# Side-chain substitutions in a minibinder for the ATP synthase epsilon chain

The target is the ATP synthase epsilon chain from Actinomycetota, or possibly one domain of it: MQVELVSPEAVLFSGECSQVVTRTVEGDVAFLDNHAPFIGALDIGQTQLWANDGVVSLAINGGFVEVSGNSVTILSDGALAVEDINVEEAQSDLQAAEQALNADADDNQAANAKKWAETRIQVSSAG

The starting design is a minibinder of 77 residues: SLKDELISLARQIGKNLKLYHRARKNDPKSAPKHRKKIIKLIRQFEAVADAFVEAAGKANEKDARAYITEVEAIFVQ

The site is made mostly of β-strands. Target residues V6, I39, F64 and L75 supply nonpolar surface, alongside the acidic E4, E66 and D77 and a loop carrying P8 and E9. The binder faces them with three helices.

All structures and changes in binding described here are computed predictions, not measurements. Each variant makes one substitution in the baseline, the best design so far, and is compared with it.

## K to E at position 36

Binder K36, on helix 2, rests against target P8 and forms a salt bridge with target E9. Glutamate here is predicted to diminish binding. The variant cannot be placed reliably on the target, but repulsion from E9 is a likely cause. K36 stays.

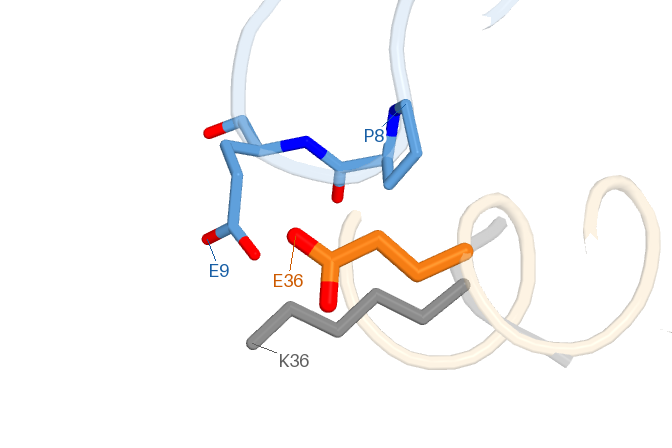
K to E at position 36, overlaid on the baseline complex, with the old side chain gray, the new one orange and target P8 and E9 blue. The close-ups each come from a single predicted structure, whose polar contacts are dashed; the text goes by what most predictions agree on, which may be fewer bonds.

## S to D at position 30

Binder S30, also on helix 2, makes no lasting contact with the target. Aspartate is predicted to be tolerated, with binding about the same. It also stays clear of the target, which probably explains why the added charge matters little. The baseline keeps serine.

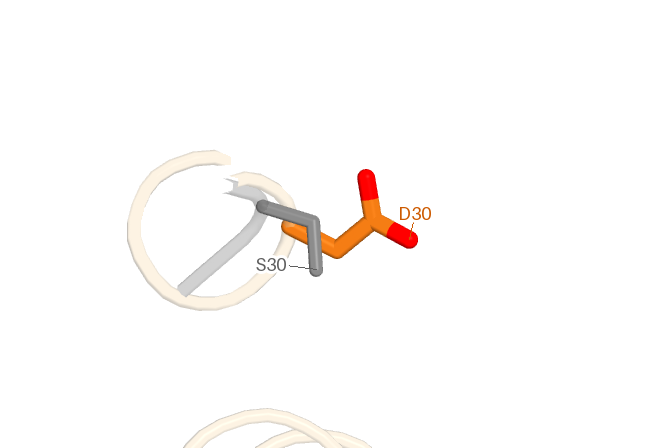
S to D at position 30, with no target residue near enough to show.

## I to F at position 39

The binder's I39, on helix 2, lies against target S7, P8, L75 and D77. With phenylalanine, the design is predicted to bind far more tightly.

The ring keeps those neighbors and also reaches target V6 and S76, suggesting that it fills the space between the strands more completely. Nearby contacts rearrange too: binder L17 moves from target F64 to E66 and L75, and binder H21 picks up target T73. This variant becomes the baseline.

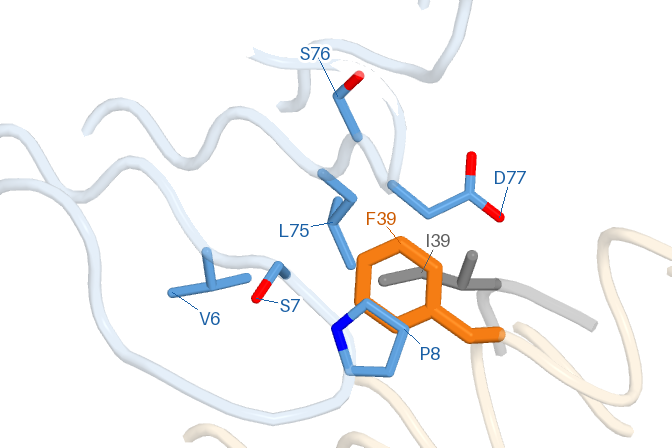
I to F at position 39, among target V6, S7, P8, L75, S76 and D77.

## F to Y at position 39

Binder F39 now touches target V6 through P8 and L75 through D77. Tyrosine, which adds a hydroxyl to the ring, is predicted to diminish binding sharply.

Y39 makes hydrogen bonds to the backbone of target V6 and S76 but loses close packing with V6 and D77. The new bonds may not repay the cost of stripping water from the hydroxyl and making room for it. F39 is kept.

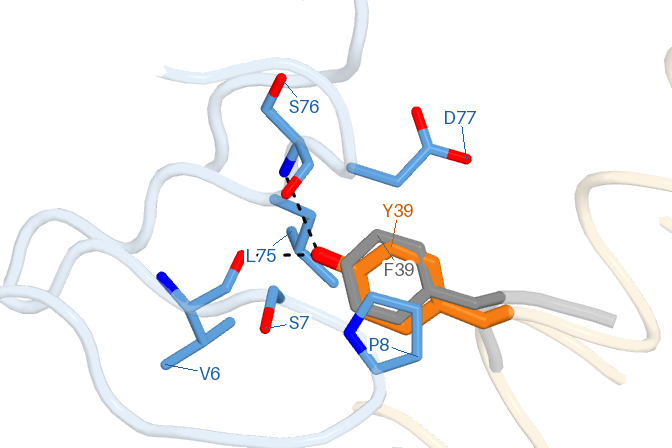
F to Y at position 39, with target V6 through P8 and L75 through D77.

## F to V at position 39

Valine puts a short, branched side chain where the binder's ring meets target P8 and L75. The variant is predicted to bind much more weakly, and no dependable model of its complex emerges. Valine is nonpolar but probably too small to span this space, so the baseline stands.

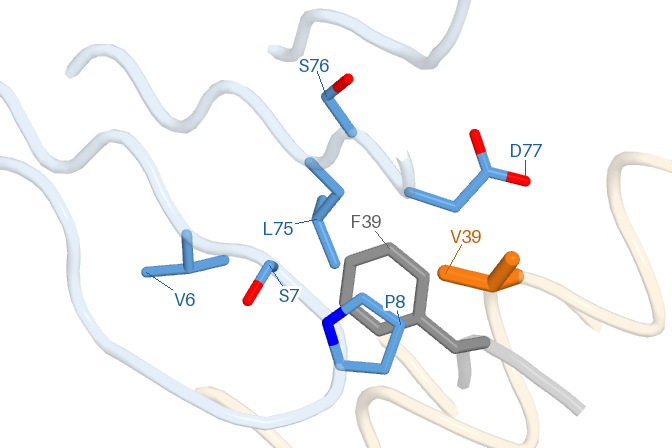
V in place of F at position 39, beside target residues including P8 and L75.

## R to E at position 35

Binder R35, on helix 2, runs along target V6, S7 and A10 and donates hydrogen bonds to the backbone of S7, P8 and E9. Changing it to glutamate is predicted to be severely damaging.

How this variant would sit on the target is uncertain. Glutamate cannot donate those bonds, and its charge would likely be unwelcome near target E9. R35 remains.

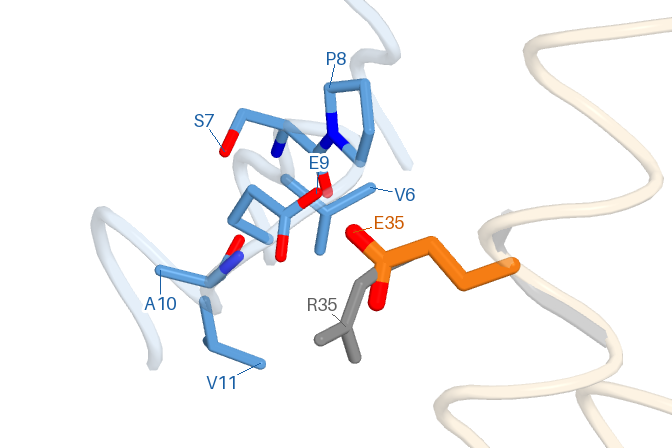
R to E at position 35, overlaid on the baseline complex beside target V6 through V11.

## Y to I at position 20

In the baseline, binder Y20 on helix 1 only grazes target E4, V6 and V11. Isoleucine is predicted to diminish binding greatly.

I20 meets target E66, and the whole binder shifts, with its L17 leaving target E66 and L75 for target I39 and F64. Despite its light contacts, tyrosine may help set the position of helix 1. It is retained.

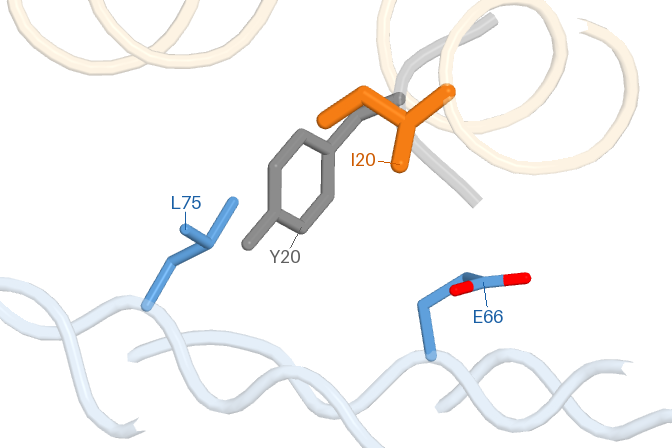
Y to I at position 20, with the old binder overlaid on the variant's complex near target E66 and L75.

## H to Y at position 21

Binder H21, on helix 1, sits against target E66 and T73 and forms a hydrogen bond with E66. The tyrosine variant is predicted to bind far more weakly.

Y21 makes the same set of contacts, although binder L17 loses touch with target E66. The larger ring might disturb the helix's fit, but the contacts do not explain so large an effect. Histidine stays.

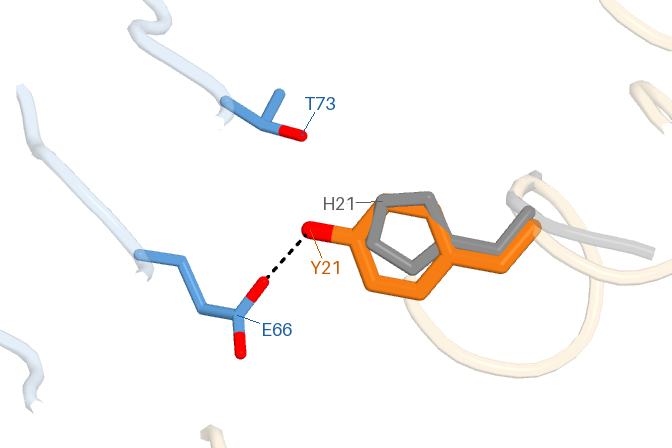
H to Y at position 21, next to target E66 and T73.

## F to N at position 39

Asparagine replaces the binder's ring with a small amide amid target V6, P8, L75 and their neighbors. This substitution is predicted to be highly damaging, and it yields no trustworthy bound arrangement. The amide presumably leaves space empty while setting a polar group against nonpolar surface. The baseline is unchanged.

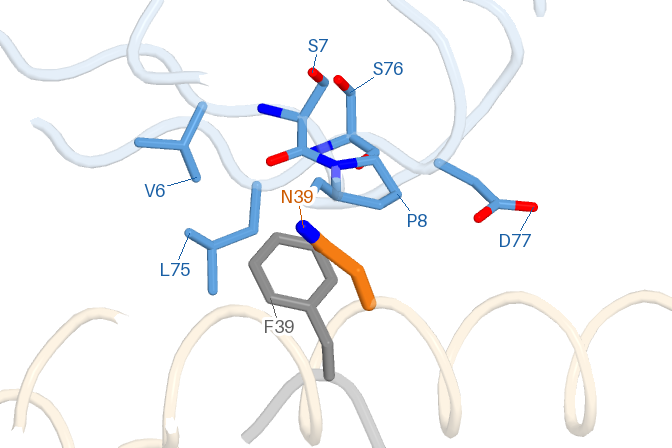
F to N at position 39, with target V6, P8, L75 and their neighbors.

## F to L at position 75

Binder F75, on helix 3, leans on target I39 and F64. Leucine is predicted to diminish binding by a wide margin.

The new side chain still touches both residues, while binder E72 loses contact with target F64 and binder V76 trades target E66 for F38. A broad aromatic face may seat helix 3 better than leucine does, though the contacts alone do not establish this. F75 is kept.

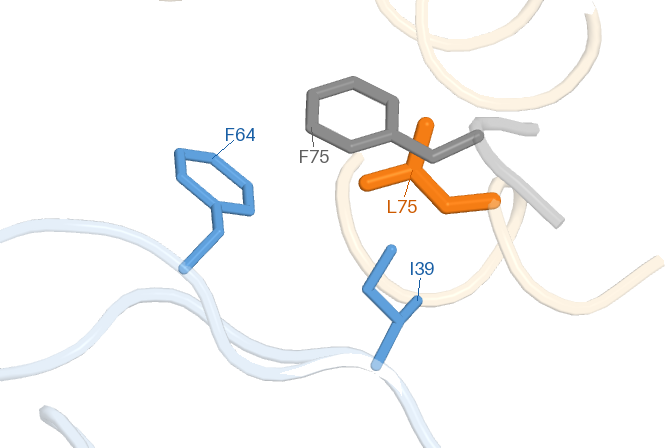
F to L at position 75, against target I39 and F64.

## F to S at position 39

Serine removes most of the binder side chain that stretches between target V6 and D77. The resulting design is predicted to bind much more weakly. Its placement on the target is unresolved, as with valine and asparagine, and lost bulk is the likely common cause. Phenylalanine remains.

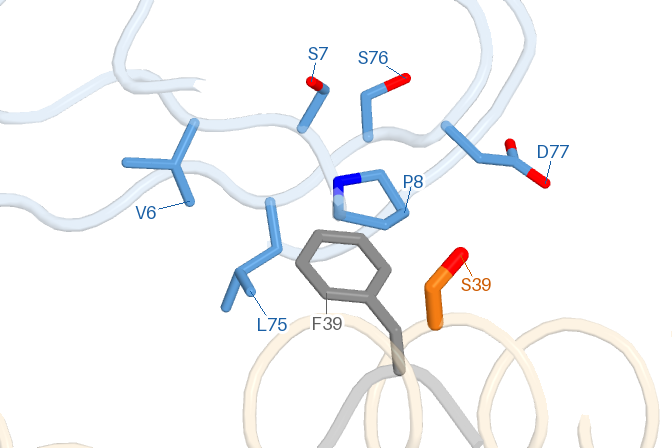
F to S at position 39, surrounded by target V6, S7, P8, L75, S76 and D77.

## I to E at position 42

Binder I42, on helix 2, touches the ring of target F64. Glutamate is predicted to be damaging here.

E42 still reaches F64, but it brings a carboxylate toward a nonpolar surface, where the charge probably gives up water for little in return. Binder L17 also loses contact with target L75. The baseline keeps I42.

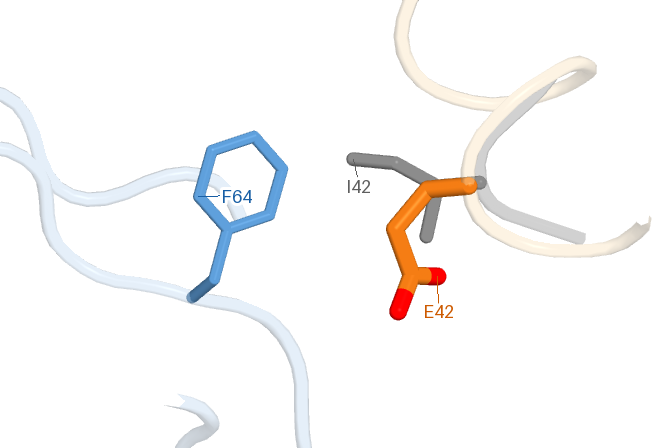
I to E at position 42, beside target F64.

## V to L at position 76

Binder V76, near the end of helix 3, contacts target I39 and E66. Leucine, larger by one carbon, is predicted to boost binding.

L76 holds both contacts and extends to target P37 and F38. The longer reach appears to cover more nonpolar surface without disturbing the rest of the interface. The new baseline carries both F39 and L76.

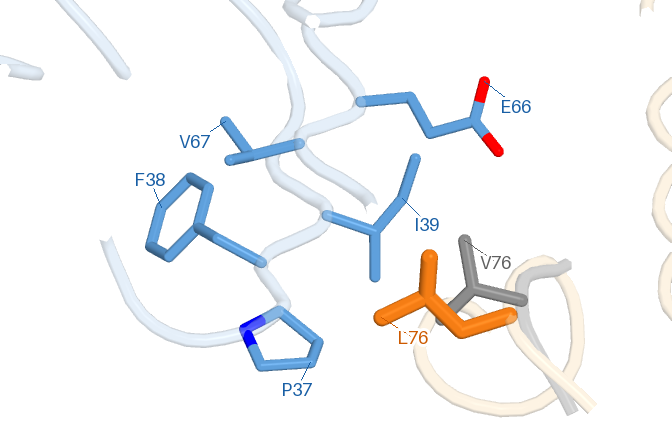
V to L at position 76, with target P37, F38, I39, E66 and V67.

## T to I at position 69

Binder T69, on helix 3, makes only glancing contact with target E26. Isoleucine is predicted to leave binding essentially unchanged. I69 settles more closely against E26, but a nonpolar side chain probably gains little from a charged loop residue. Threonine stays.

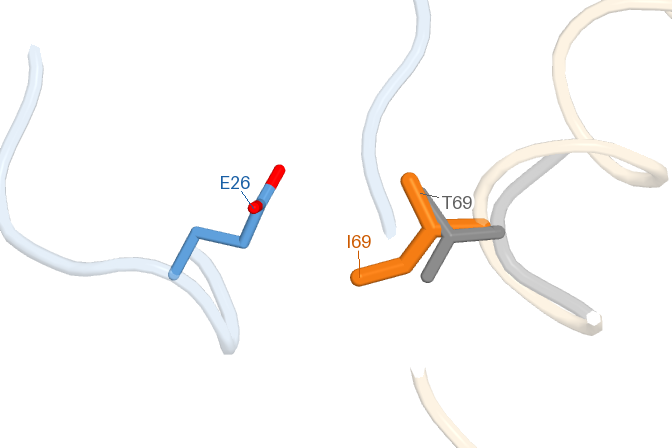
T to I at position 69, near target E26.

## I to M at position 13

Binder I13, on helix 1, has no consistent partner on the target. With methionine, the design is predicted to bind more weakly.

Binder M13 and F45 both reach target F64, while binder L76 loses target E66. The added contacts evidently bring no net benefit, perhaps because flexible methionine alters the packing among the binder's own helices. I13 is retained.

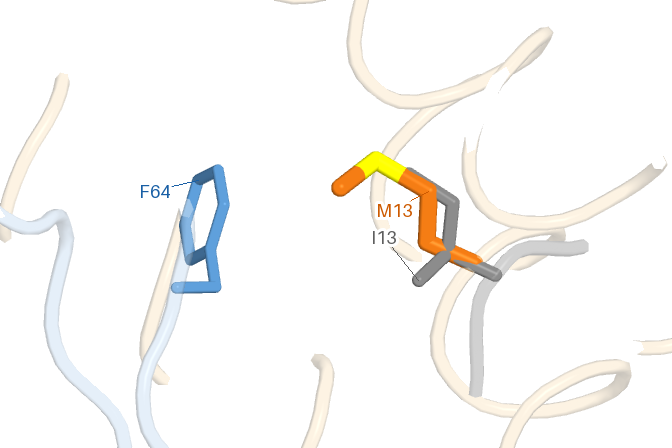
I to M at position 13, next to target F64.

## F to W at position 39

Tryptophan offers a double ring where binder F39 meets target V6 through P8 and L75 through D77. It is predicted to diminish binding steeply.

W39 forms a hydrogen bond to the backbone of target S7 but no longer touches V6. Binder R35 loses its bond to the backbone of target P8, and binder K36 loses its salt bridge with target E9. The ring seems too bulky, unsettling its neighbors' hold on the loop. F39 stays.

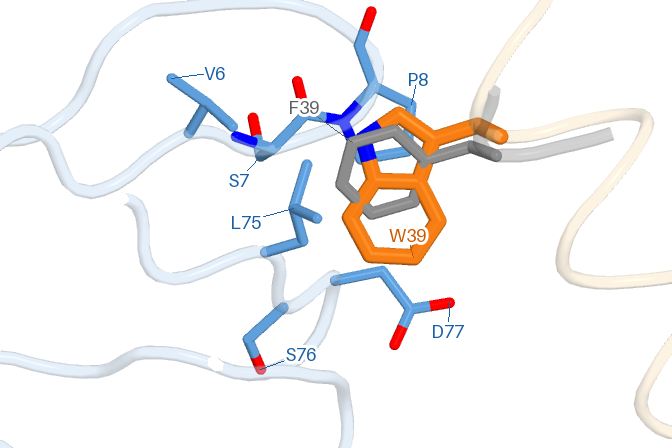
F to W at position 39, among target V6, S7, P8, L75, S76 and D77.

## H to N at position 21

Asparagine puts a smaller polar group in place of binder H21, which touches target E66 and T73. The substitution is predicted to be damaging.

N21 preserves the hydrogen bond to E66 but loses the snug fit against both residues. Together with the tyrosine result, this suggests that histidine's size and shape matter beyond its hydrogen bond. The baseline keeps H21.

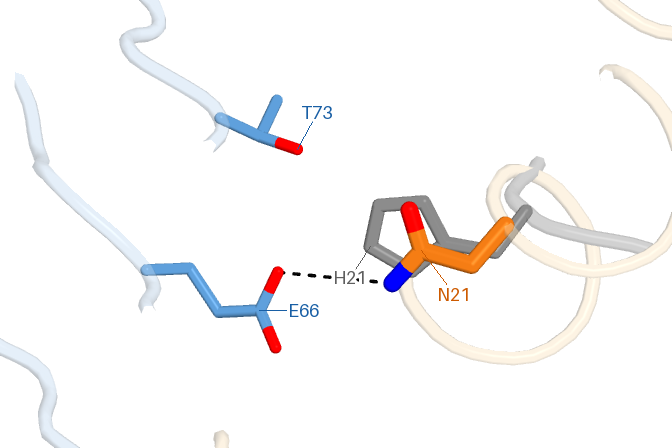
H to N at position 21, beside target E66 and T73.

## K to L at position 36

In the current baseline, binder K36 engages the target through its salt bridge with E9. Leucine is predicted to be tolerated, with no clear change in binding.

L36 gives up the salt bridge and rests on target P8, which may compensate. A positive charge thus seems dispensable here, and glutamate's earlier penalty more likely reflects repulsion. The substitution is not carried forward.

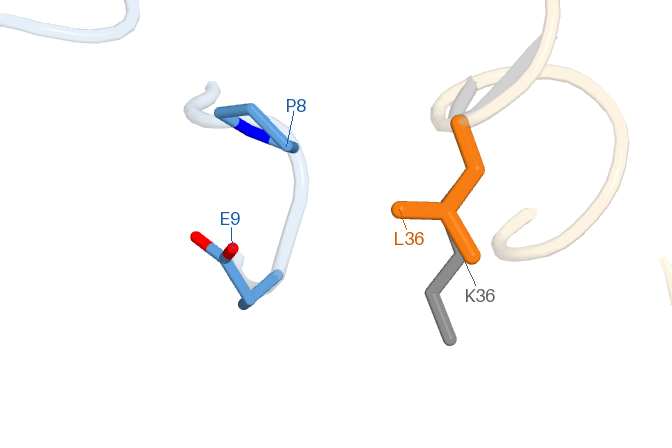
K to L at position 36, with target P8 and E9.

## The final design

The best design in the series combines I to F at position 39 with V to L at position 76. It is predicted to bind far more tightly than the start, and its interface is modelled with confidence.

Its sequence is: SLKDELISLARQIGKNLKLYHRARKNDPKSAPKHRKKIFKLIRQFEAVADAFVEAAGKANEKDARAYITEVEAIFLQ

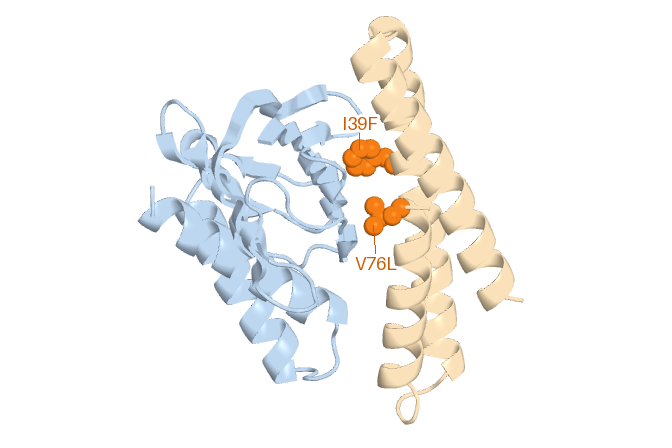
The final complex, with the target pale blue, the binder pale orange and the substituted binder side chains, F39 and L76, as orange spheres.

## What this target wants from a binder

On helix 2, the predictions favor phenylalanine at binder position 39, against target V6, P8 and L75. Every alternative tried, whether smaller, larger or more polar, fares much worse. They also favor arginine at position 35, bonding to the backbone of target S7 through E9, and nonpolar isoleucine at position 42 against target F64.

On helix 3, the preference is for an aromatic ring at position 75, over target I39 and F64, and for leucine at position 76, long enough to reach target P37 and F38. On helix 1, it is for I13, Y20 and H21, with the histidine both bonding to and fitting against target E66. Binder R24 and R43 form modelled salt bridges with target E4 and D77, respectively, though no variant tests their value.

Binder positions 30, 36 and 69 each accept a substitution without predicted gain. The predictions argue against glutamate near target E9 or at binder position 42, and against judging a side chain by added contacts alone: on this surface, a new hydrogen bond or extra reach does not appear to make up for a poorer fit.